Side-chain recognition between a nanobody and the antitoxin RelB

The starting design is a 125-residue nanobody (VHH) that cannot be placed with confidence on its target, the addiction module antitoxin RelB from Bacteria candidate phyla. Every structure and outcome here is computed rather than measured.

Target: MKYAIRYSTLIDWKRFQRIPRADQKRIKHAIEEKLTVSPEIFGKPLRQSLFGCRSLRVGEYRVIFKISGRMVDILLFGHRSVVYDTAKKILG

Starting design: QVQLQESGGGLVQPGSSLRLSCAASGFTFSDYSMHWVRQAPGKGPEWVSIIMSYTGSTNYATSVKGRFSISRDNPSKTLYLQMNSLRPEDSAVYYCARQSLKYFNPGGLEGLDYRGQGTQVTVSS

Modelled complex:
Amino acid sequence: MKYAIRYSTLIDWKRFQRIPRADQKRIKHAIEEKLTVSPEIFGKPLRQSLFGCRSLRVGEYRVIFKISGRMVDILLFGHRSVVYDTAKKILG
Amino acid sequence: QVQLQESGGGLVQPGSSLRLSCAASGFTFSDYSMHWVRQAPGKGPEWVSIIMSYTGSTNYATSVKGRFSISRDNPSKTLYLQMNSLRPEDSAVYYCARQSLKYFNPGGLEGLDYRGQGTQVTVSS
């Protein structure tokens, strides 16, 4: 059974466009391949101020998302070194 | 300016094959998942197929699976639909449609932001 993907208006698309093109493709590929099929398996649950969110690992990058029924809401992307601090500021 | 132009439709007998083309311009074609949608007279639109932008993965409506094949050629900015073993119920106007970057549904009509004018396919017994 497949999930639909919705990209949140919170996403900073200018920042995403600065990610190397190969990594942009890997991130989109992982979302389309993994989160449309089994987001609860591929997304690690987050805790504390990010409770209810999940994180998908794509190399050095992370995709923060939520599952709502048959919808996966993509909330933000970022390098592993900064993504969780950014998520706590925007979502927490 | 986004443009999508379908071609390749026609009047054929049941069991025939047709290949539809969709010429795209005005956007970075390779960044977008693309769909085929069809609409028969007196009916609402029916999703037919998707080909994904980065994976090249495909999906099909159950009514056409095994008979239709979607493909794309990114250098020529062209989307294709190979239709085999055509049946009278496949008769419709066929549209290519672009998936919005804000919403992705691998099997439905939601989030399609542009479509072409369509090409008529008529399968008469």

Numbering runs sequentially along each chain and follows no antibody scheme. Each round mutates the incumbent, the best binder so far.

1. S33K, in CDR1, gives a loss in predicted binding relative to the starting design, which stays the incumbent. A small hydroxyl side chain becomes long and positively charged, but neither design has a reliable pose, so contacts cannot explain the loss.

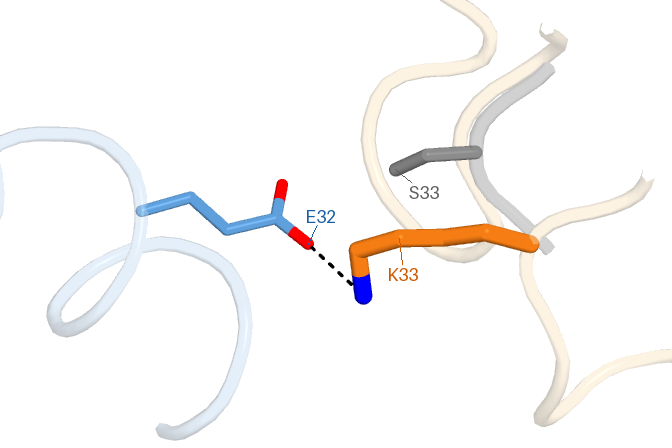
S33K is shown with target E32, the old side chain in gray, the new in orange and the target residue in blue. Only one of the repeated predictions is pictured each time, with dashes for its possible hydrogen bonds; a bond that most other predictions lack is treated as absent in the text.

2. With F104I, the binder is expected to bind far more tightly, and this variant becomes the incumbent. A definite pose appears: I104, in CDR3, forms a backbone-to-backbone hydrogen bond with target I5 and packs against I5 and Y7 on the same strand. Compact, branched isoleucine probably lets the backbones meet more readily than a phenyl ring does.

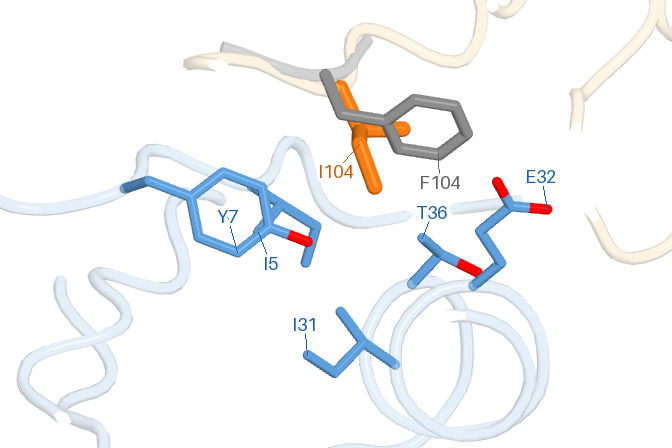
F104I is shown with target I5, Y7, I31, E32 and T36.

3. M52Y+S53N: predicted binding deteriorates sharply versus the incumbent. In the incumbent's CDR2, M52 lies against target M1 and E32, while S53 hydrogen-bonds to E32, a helix residue. The variant has no dependable pose. Both side chains grow and may crowd the helix, but their effects cannot be separated.

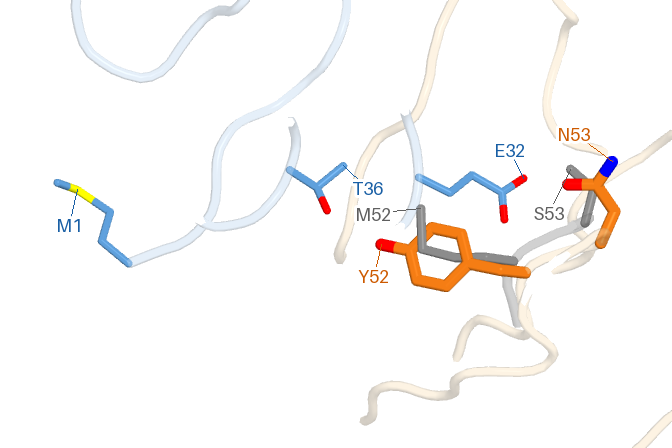
M52Y+S53N is shown with target M1, E32 and T36.

4. For the I104M variant, predicted affinity declines. Methionine keeps the backbone bond and packing with target I5, but leaves Y7 for E32 and T36 on the target helix. A longer, flexible chain may hold the strand pairing less well than β-branched isoleucine.

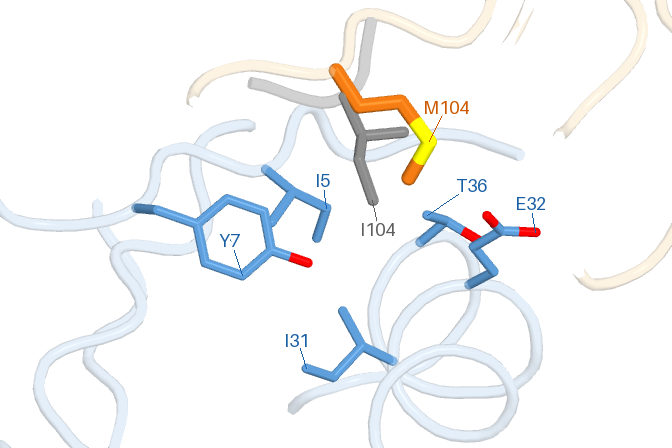
I104M is shown with target I5, Y7, I31, E32 and T36.

5. K102S leaves the modelled stability of the complex about unchanged, and the incumbent keeps its lysine. Either CDR3 residue makes the backbone hydrogen bond with target Y7, which suggests that the main chain does the work here. Binder Y103 gains a contact with target A4, to no evident benefit.

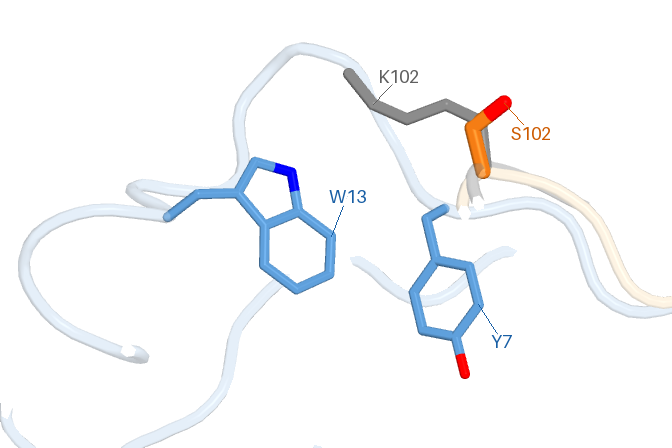
K102S is shown with target Y7 and W13.

6. T55N+I104W gives a large loss in predicted binding. In the incumbent, T55 hydrogen-bonds to target E32 and rests against H29, E32 and E33, while binder I104 pairs with the target strand. The variant cannot be placed reliably. Tryptophan may be too bulky, as phenylalanine seems to be, though asparagine could share the responsibility.

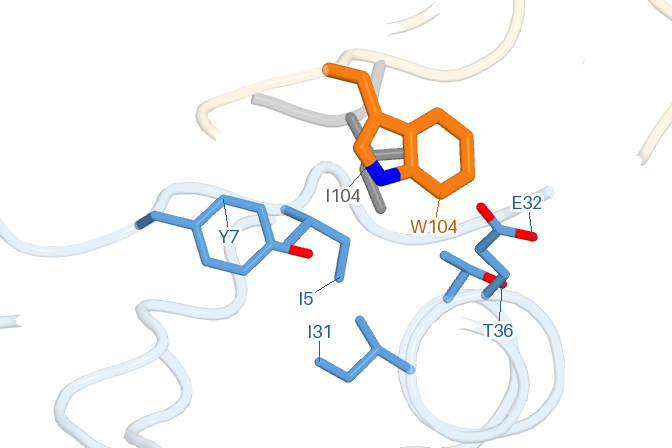
I104W is shown with target I5, Y7, I31, E32 and T36.

7. With M52H, the binder is expected to bind far less tightly. Methionine's packing against target M1 and E32 gives way to an uncertain pose. This single mutation isolates position 52, where a flexible, nonpolar chain apparently fits better than a rigid, polar ring.

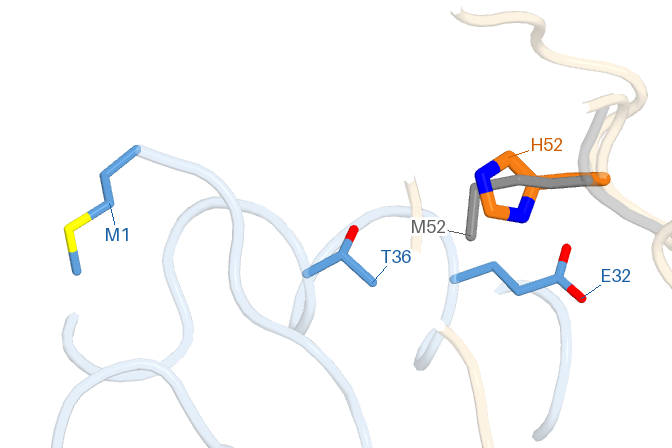
M52H is shown with target M1, E32 and T36.

8. Y54D+Y103W: computed binding falls far below the incumbent's. Binder Y54 lies across target K25, K28, H29 and E32, and binder Y103 covers target R6 and M71. With both replaced, no convincing pose remains. Trading one ring for a charge and enlarging the other could each be costly.

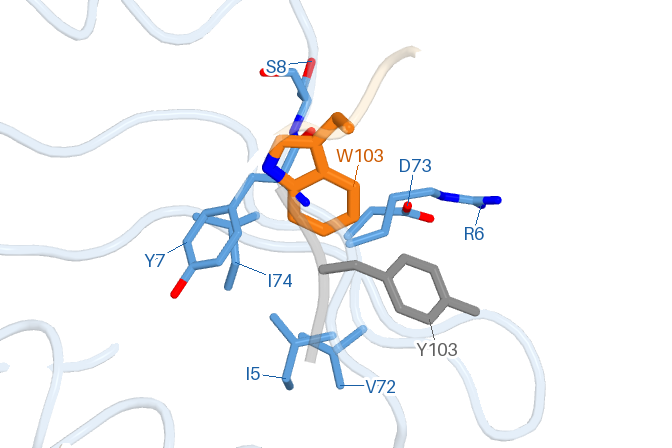
Y103W, with the variant laid onto the incumbent's pose, is shown with target I5, R6, Y7, S8, V72, D73 and I74.

9. For Y103I+N105V, both in CDR3, predicted affinity declines. I103 retains target R6 but loses M71, while position 105 only grazes target A4 before and after. The lost reach of the aromatic ring is the likelier cause, although neither mutation is tested alone.

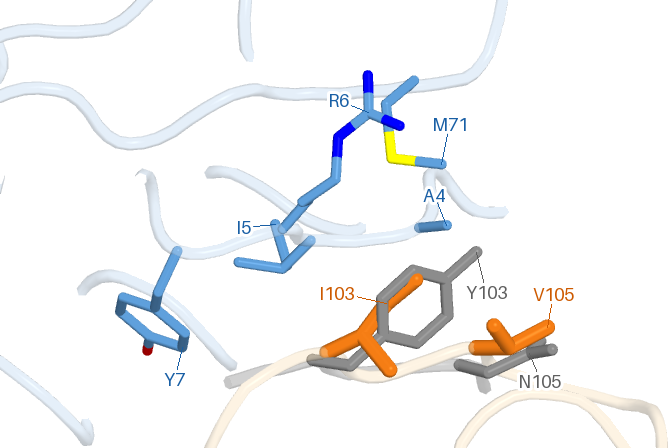
Y103I+N105V is shown with target A4, I5, R6, Y7 and M71.

10. S53A+Y54S is predicted to destabilize the complex. Alanine gives up the hydrogen bond from position 53 to target E32. S54 keeps the backbone hydrogen bond to E32 and adds a bond through its hydroxyl, yet covers only target H29 and E32, leaving K25 and K28. The new polar contact apparently cannot repay the combined losses.

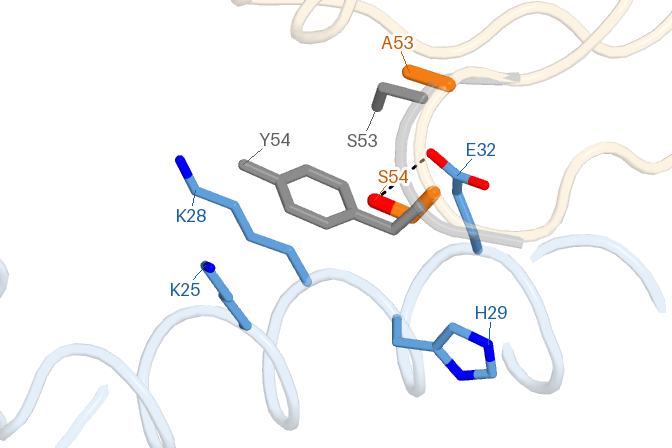
S53A+Y54S is shown with target K25, K28, H29 and E32.

11. Y54S+P106I brings a large loss in expected binding relative to the incumbent. Before the change, Y54 spans the target helix and P106, in CDR3, nestles against target M1, Y3 and A4. Afterwards the pose is unresolved. Losing proline's rigidity may compound the loss of the aromatic ring.

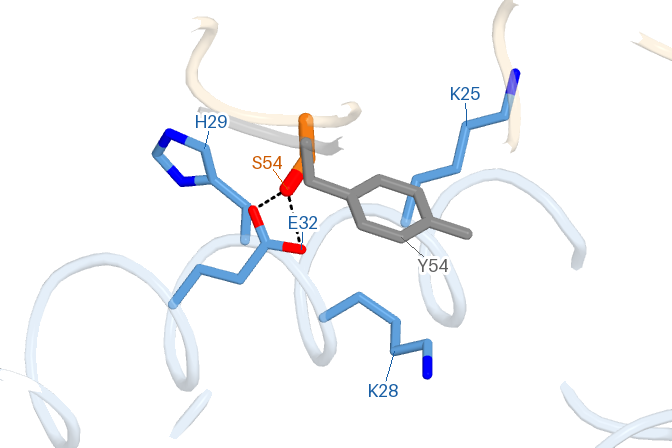
Y54S is shown with target K25, K28, H29 and E32.

12. With T55S+S57L, the binder is expected to bind more tightly, and both CDR2 mutations are carried forward. S55 preserves threonine's hydrogen bonds to target E32 but stops packing against E33. L57 takes up that contact, whereas S57 only brushes target M1, and binder Y103 gains target A4. Leucine's larger nonpolar surface plausibly helps, but the gain belongs to the pair.

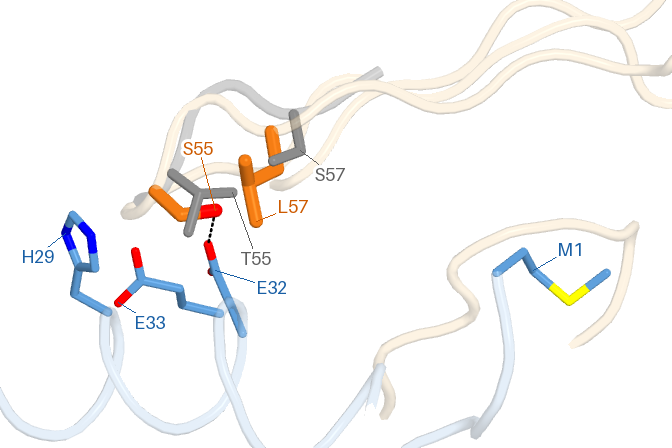
T55S+S57L is shown with target M1, H29, E32 and E33.

13. Y54D: predicted binding deteriorates greatly versus the new incumbent. The ring that spans target K25, K28, H29 and E32 is gone, and so is a trustworthy pose, this time without a second mutation. Despite the nearby lysines, aspartate probably offers too little surface and is repelled by E32.

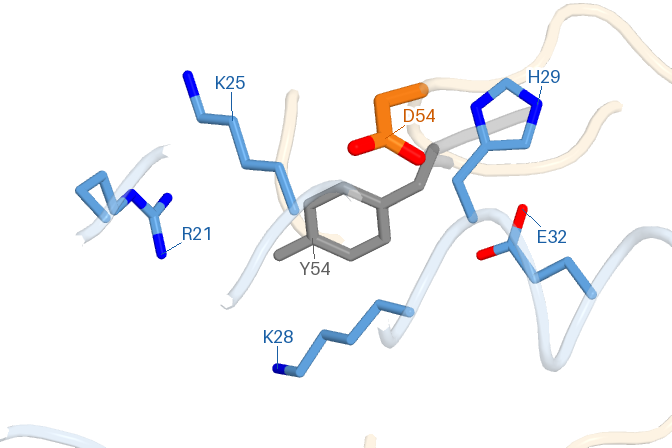
Y54D, with the variant laid onto the incumbent's pose, is shown with target R21, K25, K28, H29 and E32.

14. For S53Y+G107L, modelled affinity declines steeply. Y53 loses serine's hydrogen bond and scarcely meets target E32. In CDR3, L107 packs against target K2 and Y3 where glycine has no lasting contact, and binder N105 settles against target A4. These added contacts do not explain the decline; crowding or loop strain at either mutated site might.

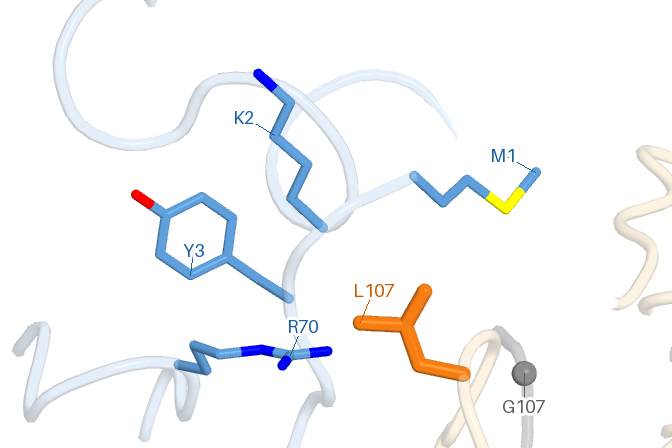
G107L is shown with target M1, K2, Y3 and R70.

15. S53N+L57H is predicted to destabilize the complex severely. N53 loses the hydrogen bond to target E32, H57 exchanges packing against target E33 for a hydrogen bond, and binder S55 loses contact with target H29. Extra bulk at 53, reduced nonpolar surface at 57, or both may loosen CDR2 from the helix.

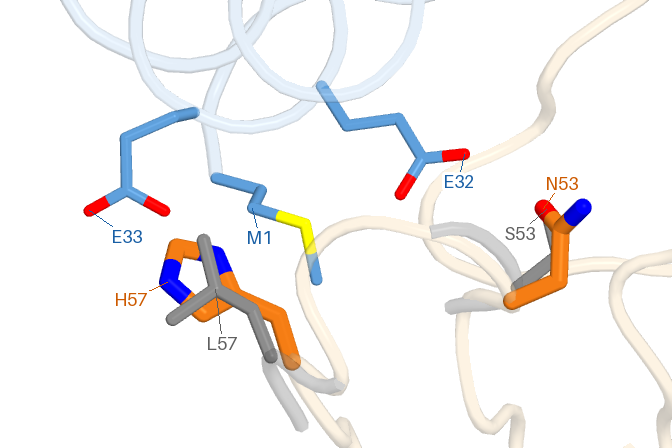
S53N+L57H is shown with target M1, E32 and E33.

16. S53G+Q99N gives a gain in predicted binding and becomes the incumbent. G53 also gives up the hydrogen bond to target E32, so that bond appears dispensable. Position 99, in CDR3, makes no persistent target contact in either form. Binder S55 gains packing with target E33, while binder I104 keeps its backbone bond but loses packing with target I5 and Y7. The contacts do not readily explain the gain, and either mutation may act through loop shape.

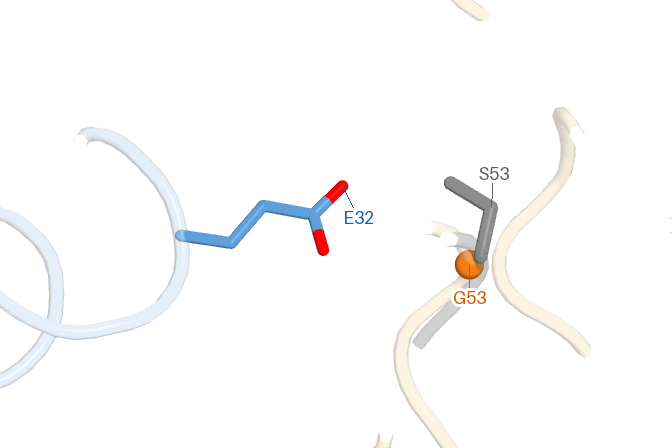
S53G is shown with target E32.

The best design overall is S53G+T55S+S57L+Q99N+F104I, which has a confidently modelled interface and is predicted to bind far better than the start.

Final design: QVQLQESGGGLVQPGSSLRLSCAASGFTFSDYSMHWVRQAPGKGPEWVSIIMGYSGLTNYATSVKGRFSISRDNPSKTLYLQMNSLRPEDSAVYYCARNSLKYINPGGLEGLDYRGQGTQVTVSS

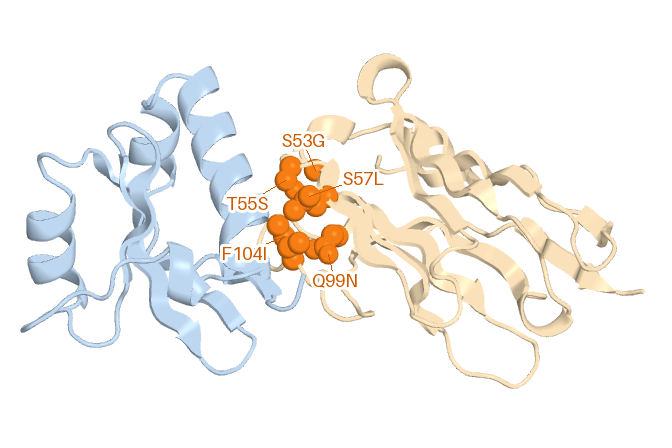
The whole final complex is shown with the target in pale blue, the binder in pale orange and the side chains that differ from the start as orange spheres.

The predictions favor a binder that holds the target's helix with CDR2 and its strand with CDR3. At the helix, they favor flexible methionine at 52, tyrosine at 54 lying across target K25, K28, H29 and E32, and a small hydroxyl residue at 55 bonding to E32. Serine at 55 does well alongside leucine at 57, which covers target M1 and E33 in the final design. Position 53 does best as glycine, tested only together with N99. In CDR1, D31 adds a salt bridge to target R21, although its contribution is untested.

At the strand, binder positions 102 and 104 pair through their backbones with target Y7 and I5. Lysine and serine serve about equally at 102. Isoleucine outranks methionine and phenylalanine at 104, perhaps more for its shape than its packing, which the final design lacks. Binder Y103 covers target A4, R6 and M71, and binder P106 meets target M1, Y3 and A4.

The clearest things to avoid, on these predictions, are histidine at 52, aspartate at 54 and phenylalanine at 104. Larger residues at 53, tryptophan at 104 and replacements of Y103, P106 or G107 also fare poorly, though only paired mutations support those cautions.